# Editing a nanobody against a Symploca DUF433 protein

An arginine on a loop of the target is the landmark of this site: in the starting model, aspartates and a tyrosine from the nanobody's CDR1 gather around it. The target is a DUF433 domain-containing protein from an unclassified Symploca, possibly just one domain of it. All structures here are predicted, and every outcome comes from comparing those predictions, with nothing measured.

Target sequence: MSTTQVSIEHISIDPEIRFGKPCIQGTRIAVIDIVNCYLKMEESLEKIAKDYDLSLASVHAAMTYYYDHREELETRRAEGELFALEFAQDNPSLLQEKLRKFKSK

Starting nanobody: QVQLVESGGGLVQAGGSLTLSCVASGRTDDIYIMGWFRQAPGKEREFVAAIHQLKNKTNYADSVKGRFTISRDDAKNTVYLQMNSLKPEETAVYYCAASLSDTLTPRPEEYDYWGQGTQVTVSS

Co-folded model of the target and the binder:
Amino acid sequence: MSTTQVSIEHISIDPEIRFGKPCIQGTRIAVIDIVNCYLKMEESLEKIAKDYDLSLASVHAAMTYYYDHREELETRRAEGELFALEFAQDNPSLLQEKLRKFKSK
Amino acid sequence: QVQLVESGGGLVQAGGSLTLSCVASGRTDDIYIMGWFRQAPGKEREFVAAIHQLKNKTNYADSVKGRFTISRDDAKNTVYLQMNSLKPEETAVYYCAASLSDTLTPRPEEYDYWGQGTQVTVSS
Repeated sequence: MSTTQVSIEHISIDPEIRFGKPCIQGTRIAVIDIVNCYLKMEESLEKIAKDYDLSLASVHAAMTYYYDHREELETRRAEGELFALEFAQDNPSLLQEKLRKFKSK
Repeated sequence: QVQLVESGGGLVQAGGSLTLSCVASGRTDDIYIMGWFRQAPGKEREFVAAIHQLKNKTNYADSVKGRFTISRDDAKNTVYLQMNSLKPEETAVYYCAASLSDTLTPRPEEYDYWGQGTQVTVSS
């Protein structure tokens, strides 16, 4: 007898949603949004689920997906931060506001 | 780029109600926060309310708590401000604002995009 692998589907990719970021299925909530709340903001998964009106299963699935794809997701996060900085430089009023936010904190 | 267009302003008597709308268009997928500010002549722009676009979180200025309600319609990329029990001192231009930062903030300098404003006049 061989082992049967089970698929647990909570995460989807749609190129028209959040620029193709992995999201909680049926929502616009990206895996990286959940990860930032959990790892950067140090919020509990239960609080995150409540705040987003998500099941705890979906929030855990987002963290599972992140750990399975960590290198790719961290690379895209870094590229997105560089793009946002370059966009702000091309739009001086936005750059001025971002510099104020940066300096004020 | 993101464009914000407010509507629903007008003249209303004190104690009355008014609903403002703000439609977002363009590259809206990375907007985390939308909010309302107001500015009376000769005064600084004042925070009114903000709503997170993904979480169930809102923030209100103390002066409007219990009378104003902010809400969103994700399908229409629209945020609403229901204003009840309006006071003459709430006469102002009301501005919609959007932030690319995932921080629910009352500080106007932390908002990246702004609408043109809609006039609300509350007569006594």

Numbering is sequential along each chain, with no antibody scheme applied. The landmark is target Arg18, flanked by Phe19 and Lys21. The binder's CDR2 lies against target Arg28, Asp51 and Tyr52. Each trial edits the running best, initially the starting nanobody, and is compared with it. Edits always refer to binder residues.

## CDR2 and its neighboring loops

Trial 1 is K55R+Y111L. Binder Lys55 rests against target Asp51 and Tyr52, while Tyr111 in CDR3 has no consistent partner. The variant ranks worse and cannot be placed reliably on the target. Arginine keeps the charge, but its broad tip may fit less well; losing the tyrosine could matter too.

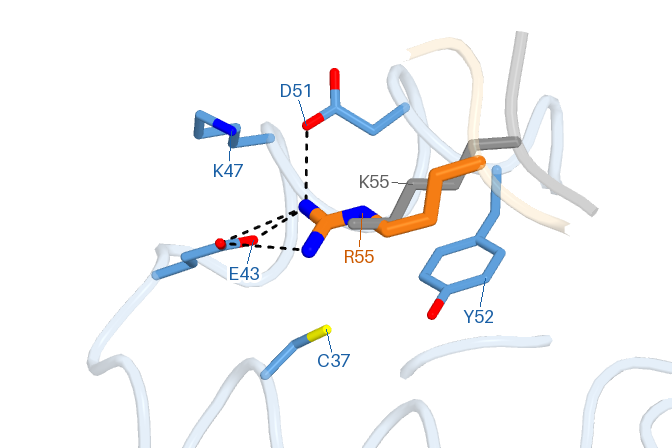
K55R with target Lys47, Asp51 and Tyr52, showing the old side chain in gray, the new one in orange and target residues in blue. In every panel, a dashed line is a polar contact in that particular model; a bond that most other predictions lack is treated as absent in the text.

Trial 2 combines D30S+D102E. Binder Asp30 forms salt bridges with target Arg18 and Lys21 and lies against Phe19, whereas Asp102 only grazes target Tyr52. Predicted affinity falls sharply, and the binding mode becomes uncertain. Serine cannot supply the charge those basic residues pair with, making D30S the likelier cause.

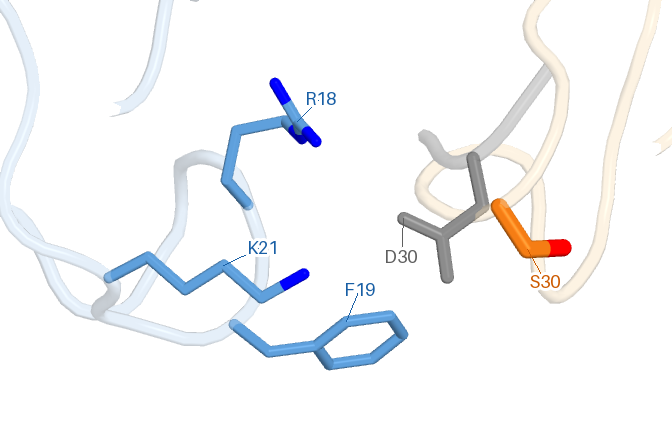
D30S beside target Arg18, Phe19 and Lys21.

In trial 3, L54Y+K57R changes CDR2. Binder Leu54 sits against target Arg28, Ile29 and Tyr52; Lys57 pairs with target Asp51 but lies near the similarly charged Lys47. This design ranks worse, with no dependable pose. Tyrosine's hydroxyl may be hard to accommodate, and arginine would leave the repulsion unresolved.

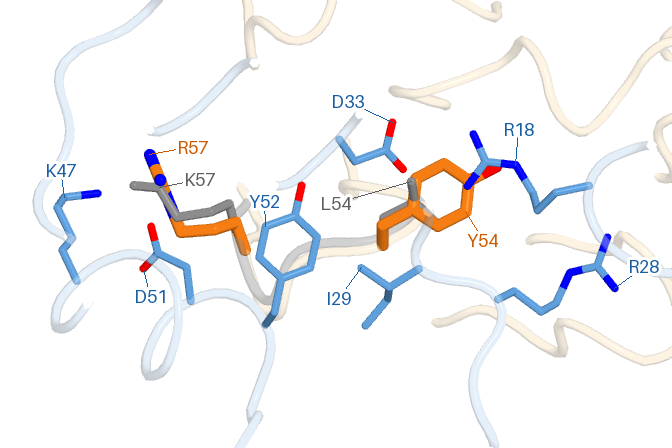
L54Y+K57R with target Arg28, Ile29, Lys47, Asp51 and Tyr52.

Trial 4, R27V+D102Y, replaces binder Arg27, which leans on target Phe19, and Asp102, at the fringe of target Tyr52. The result ranks far worse, and the model settles on no clear arrangement. A short valine may not reach Phe19, although Asp102 could also matter more than its faint contact suggests.

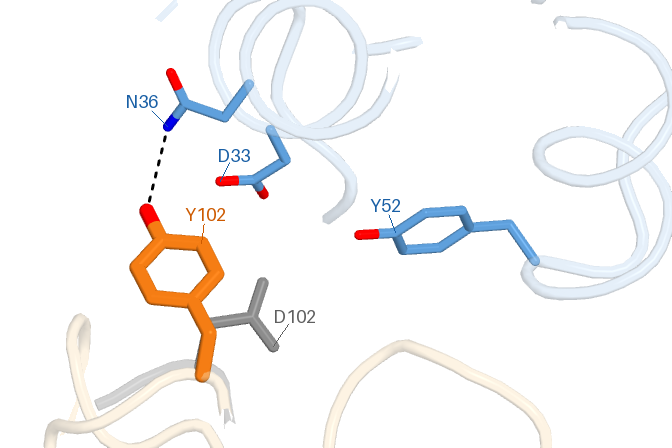
D102Y near target Asp33, Asn36 and Tyr52.

For trial 5, the edits are R107Q+Y111D, both at CDR3 residues without a stable target contact. Predicted affinity falls, and the placement is unreliable. The contacts do not explain this, though a change in the loop's own shape is possible.

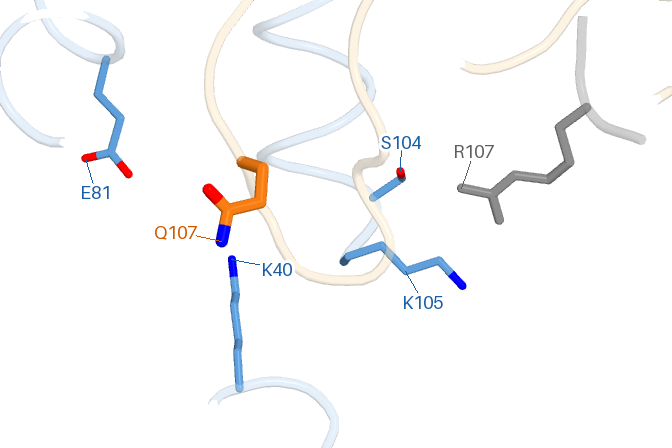
R107Q laid onto the earlier design's pose, with target Lys40, Glu81, Ser104 and Lys105.

Trial 6 brings K55P+K57R to the binder lysines that meet target Asp51, with Lys55 also touching Tyr52. It ranks far worse and yields no trustworthy complex. Proline removes a long side chain and constrains the backbone, which could disturb the hydrogen bond between the main chains of binder Asn56 and target Asp51. The starting nanobody remains the running best.

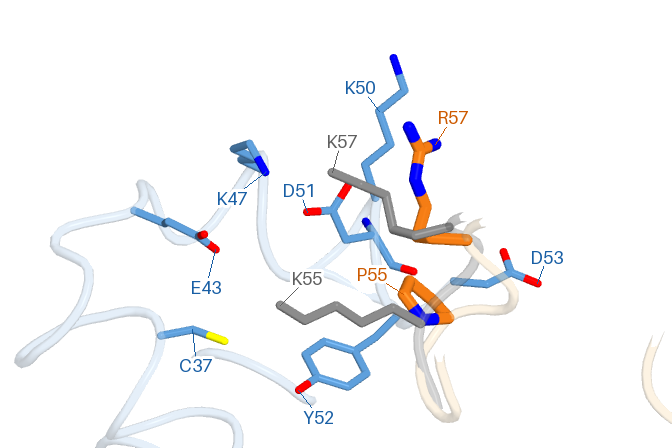
K55P+K57R laid onto the earlier design's pose, with target Lys47, Asp51 and Tyr52.

## Around target Arg18 and Arg28

Trial 7 is L54F+S101L. Binder Leu54 contacts target Arg28, Ile29 and Tyr52, and Ser101 has no regular partner. The pair ranks better and becomes the running best. Phe54 keeps Arg28 and Tyr52 while trading Ile29 for Arg18, and binder Leu101 reaches target Lys101. An aromatic face suits arginine and tyrosine neighbors, and phenylalanine lacks the hydroxyl tried in trial 3. Still, either new contact could account for the gain.

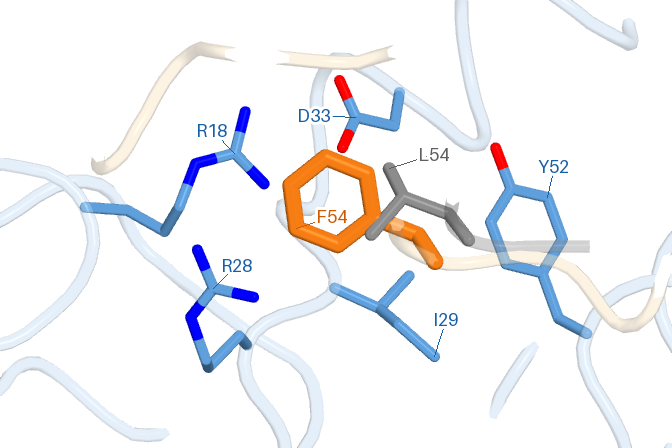
L54F among target Arg18, Arg28, Ile29 and Tyr52.

Trial 8 applies D29G+D30I. Binder Asp29 hydrogen-bonds with target Arg18, rests against it and Phe19, and forms a salt bridge with Arg28; Asp30 pairs with Arg18 and Lys21. Predicted affinity falls steeply, leaving the pose in doubt. Stripping both acids from a loop facing so much positive charge is a plausible reason, though their separate roles cannot be read from this pair.

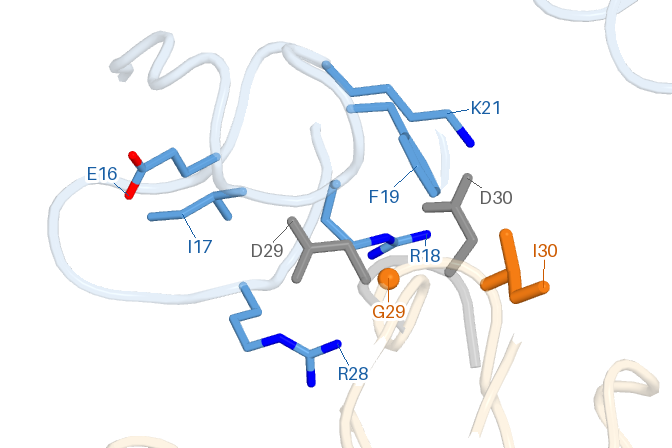
D29G+D30I facing target Arg18, Phe19, Lys21 and Arg28.

Next, trial 9 tests Y32I+F54H. Binder Tyr32 hydrogen-bonds to target Arg18 and Asp33, and Phe54 lies against Arg18, Arg28 and Tyr52. The design ranks far worse, with no convincing orientation. Isoleucine cannot make tyrosine's side-chain hydrogen bonds, and histidine offers a smaller, more polar ring, so both edits may hurt.

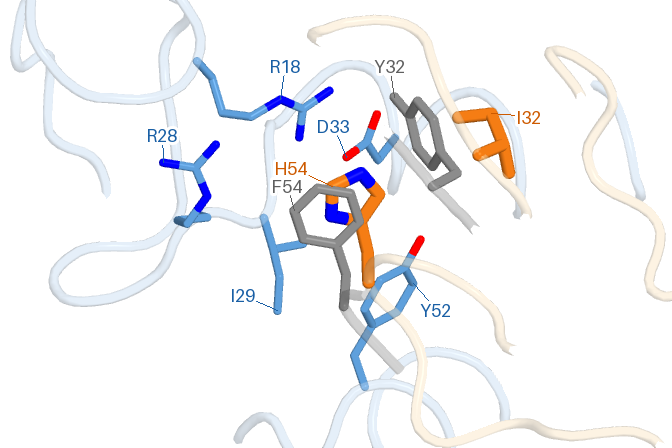
Y32I+F54H with target Arg18, Arg28, Asp33 and Tyr52.

Trial 10, T28L+Y32R, alters binder Thr28, which just brushes target Arg28, and Tyr32, the link between target Arg18 and Asp33. A large fall in predicted affinity follows, and the complex is poorly defined. Arginine might pair with Asp33, but it would also bring a positive charge close to Arg18.

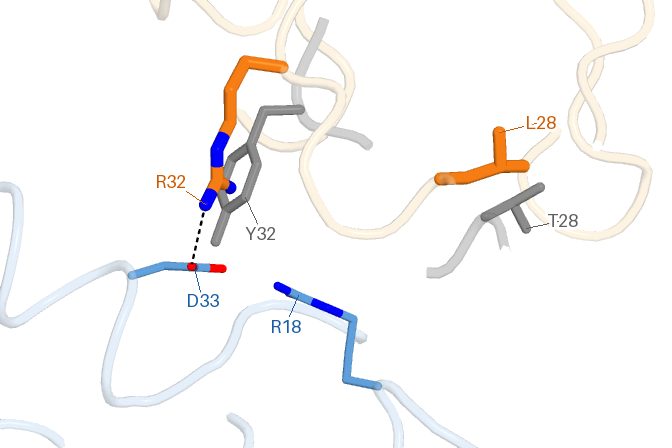
T28L+Y32R near target Arg18 and Asp33.

## CDR3 and the target's helices

Trial 11 pairs K57A+E109Y. Binder Lys57 sits between attraction to target Asp51 and repulsion from Lys47, while Glu109 makes only glancing contact with target Glu97. The variant ranks worse. Neither Ala57 nor Tyr109 holds a consistent contact, suggesting that the salt bridge may be worth more than relief from the nearby like charges.

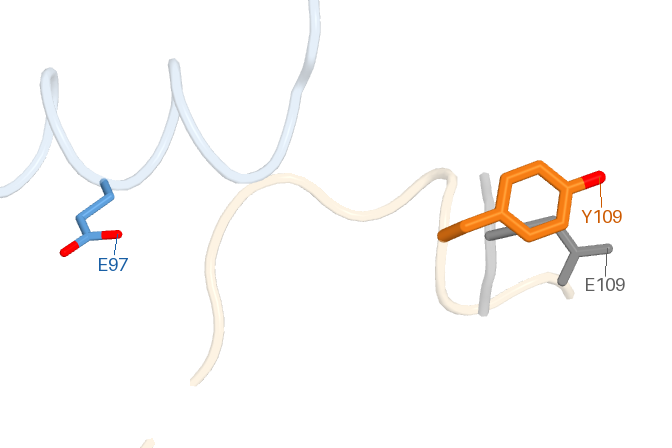
E109Y near target Glu97.

Trial 12 makes P106S+D112N in CDR3. Binder Pro106 has no lasting target contact, and Asp112 forms a salt bridge with target Lys98. Predicted affinity rises, and both edits join the running best. The nanobody shifts on the target: Asn112 lightly touches Ala84 and Phe87, Ser106 still has no steady partner, and binder Asp102 comes near the like charge of target Asp33. Those contacts hardly explain a gain, but the altered loop may allow a better overall fit.

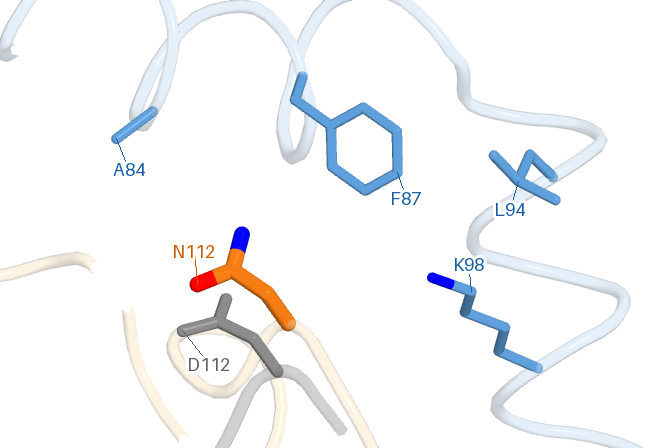
D112N with target Ala84, Phe87, Leu94 and Lys98.

Trial 13 spans the CDRs with D29V+N56R+L101I. Binder Asp29 engages target Arg18, Phe19 and Arg28, Asn56 shares a backbone hydrogen bond with target Asp51, and Leu101 now rests on target Ala84 and Leu85. The combination ranks better, and all three edits are carried forward.

The pose moves again. Val29 meets target Phe83, Arg56 keeps the backbone bond and adds contact with target Asp53, and Ile101 has no regular partner. Elsewhere, binder Asp30 packs against Arg18, Arg27 leaves Phe19, and framework Arg45 approaches the like-charged target Lys98. Valine suits an aromatic neighbor and arginine an acidic one, so either may help. Asp29 is evidently replaceable in this setting, which points toward Asp30 as the more important loss in trial 8.

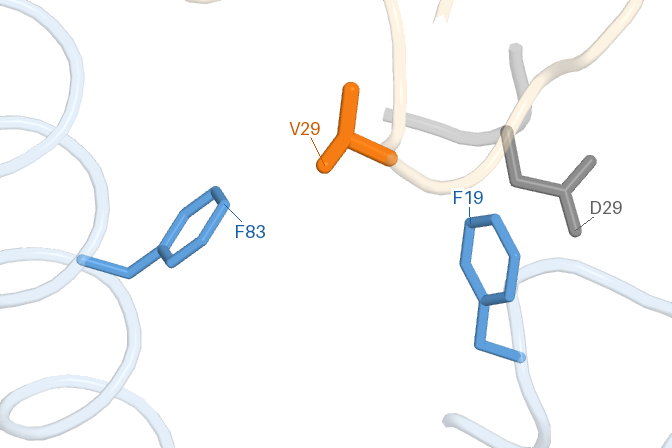
D29V with target Phe19 and Phe83, with the old binder laid onto the new pose.

## CDR1 and CDR2 across Arg18, Asp33 and Tyr52

Trial 14 is Y32F+F54S+K55H. Binder Tyr32 bonds to target Arg18 and Asp33, Phe54 covers Arg18, Arg28 and Tyr52, and Lys55 touches Asp51 and Tyr52. It ranks far worse, and no credible pose emerges. A hydroxyl, an aromatic ring and most of a positive charge disappear together, so the cost of each is unknown.

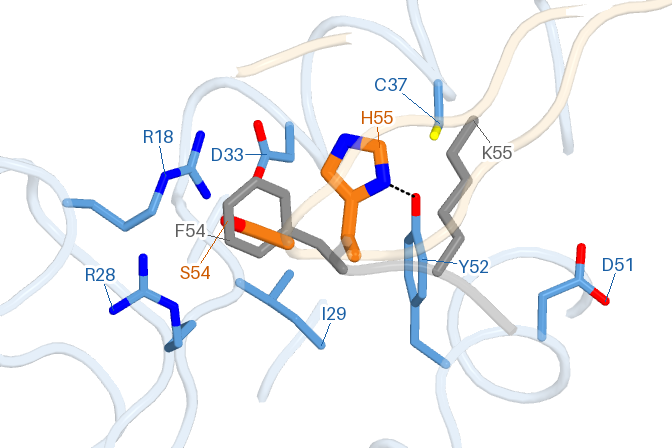
F54S+K55H with target Arg18, Arg28, Asp51 and Tyr52.

In trial 15, R56N+K57I replaces binder Arg56, which contacts target Asp53 and the backbone of Asp51, and Lys57, which forms a salt bridge with Asp51. Predicted affinity falls a long way, with the orientation unresolved. Asparagine made that backbone bond in earlier designs, so the likelier problem is removing positive side chains from an acidic patch.

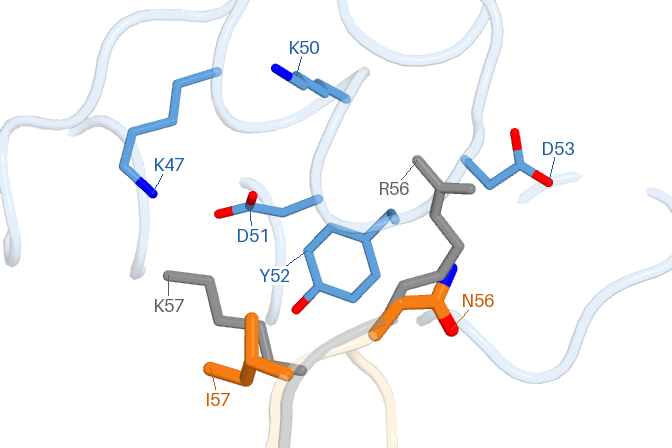
R56N+K57I beside target Lys47, Asp51, Tyr52 and Asp53.

Trial 16 tries D30Y+F54M. Both original residues touch target Arg18, with Asp30 also reaching Phe19 and Lys21, and Phe54 reaching Arg28 and Tyr52. This pair ranks far worse and gives no firm placement. Tyrosine cannot replace the salt bridges, and flexible methionine may be a poor substitute for a flat ring.

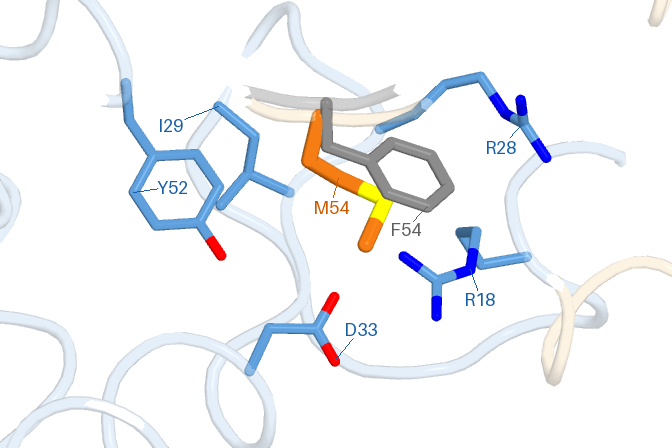
F54M with target Arg18, Arg28, Ile29 and Tyr52.

With trial 17 comes D30I+Y113H, changing the binder's partner for target Arg18 and Lys21 and the CDR3 tyrosine now lying against target Phe87. The fall in predicted affinity is large, and the docking is uncertain. Isoleucine would leave those positive charges without their acid, while histidine may weaken the aromatic contact.

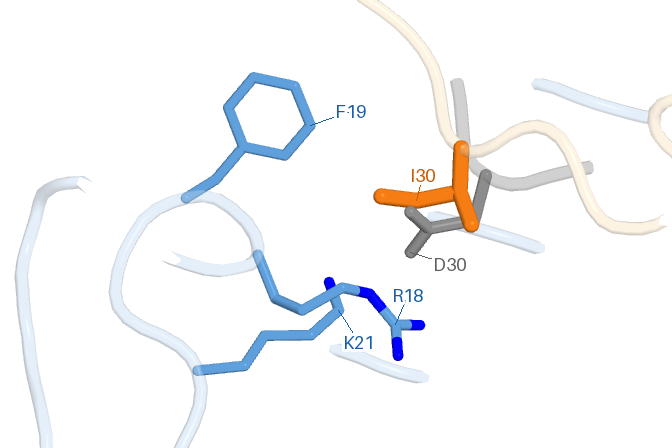
D30I against target Arg18, Phe19 and Lys21.

Trial 18, D30N+Y32E, edits binder Asp30, paired with target Arg18 and Lys21, and Tyr32, bonded to target Arg18 and Asp33. The design ranks far worse and lacks a reliable pose. Asparagine keeps aspartate's shape without its charge. Glutamate restores a negative charge to CDR1, but in a place where Asp33 would probably repel it.

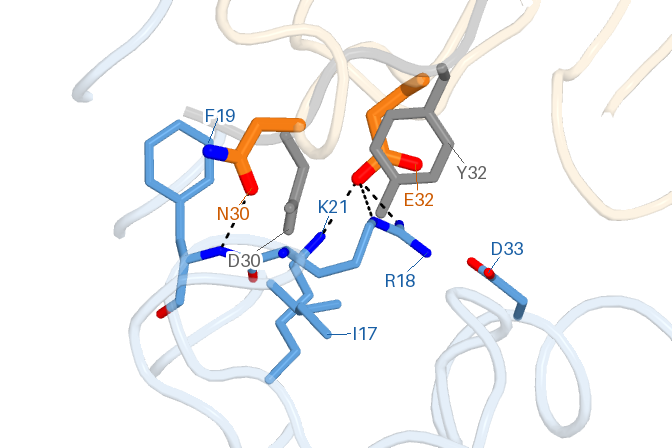
D30N+Y32E with target Arg18, Phe19, Lys21 and Asp33.

Trial 19 combines T28M+F54I. Binder Thr28 now skims target Phe19, and Phe54 sits against target Arg18, Arg28 and Tyr52. Predicted affinity falls heavily, and the model cannot position the nanobody with confidence. Branched isoleucine may cover this surface less well than a ring, though methionine could also disturb CDR1.

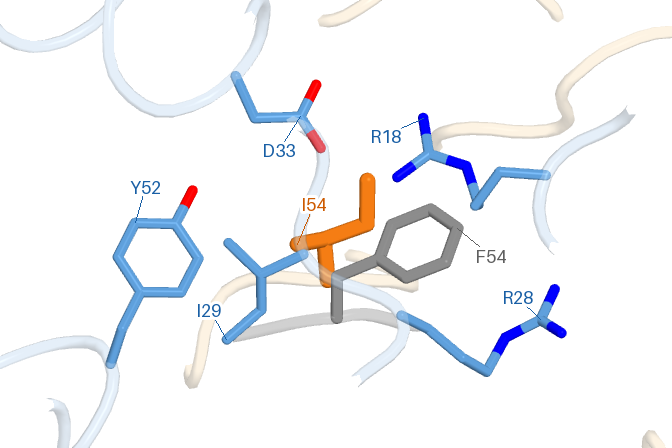
F54I among target Arg18, Arg28, Ile29 and Tyr52.

## What this target wants from a binder

The best design overall comes from trial 13 and carries D29V+F54's parent edit L54F+N56R+S101I+P106S+D112N relative to the start. It ranks far better than the starting nanobody, with a predicted interface of moderate confidence.

Final nanobody: QVQLVESGGGLVQAGGSLTLSCVASGRTVDIYIMGWFRQAPGKEREFVAAIHQFKRKTNYADSVKGRFTISRDDAKNTVYLQMNSLKPEETAVYYCAASLIDTLTSRPEEYNYWGQGTQVTVSS

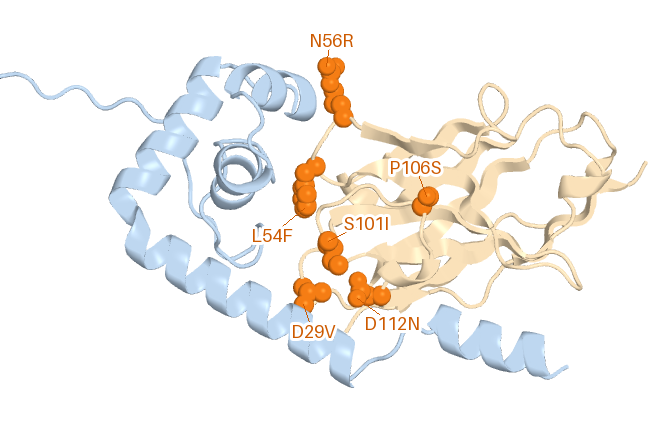
The whole final complex, with the target pale blue, the binder pale orange and side chains that differ from the start as orange spheres.

Every trial changes several residues, so these preferences are inferences. Around target Arg18, the predictions favor an acid at binder position 30, reaching Lys21 as well, and a tyrosine at 32 that also bonds to Asp33. Phenylalanine is favored at 54, against Arg18, Arg28 and Tyr52. Position 29 accepts a small hydrophobic side chain facing Phe83.

Along target Asp51, Tyr52 and Asp53, the predictions favor long basic residues, specifically Lys55, Arg56 and Lys57, with the backbone bond from position 56 intact. Toward the target's C-terminal end, binder Tyr113 rests on Phe87, and Arg45, Pro108 and Trp114 meet Leu95. Binder Tyr111 and Trp114 hydrogen-bond to target Ser93. This hydrophobic patch appears to suit rings, although it is only lightly tested.

The predictions argue against neutralizing Asp30, replacing Tyr32, putting a smaller or more polar residue at 54, or removing positive charge from CDR2. Even lysine-to-arginine swaps at 55 and 57 appear only in designs that rank worse. Like charges remain close at binder Arg27, Arg45, Lys57 and Asp102, but no trial shows a predicted benefit from removing them.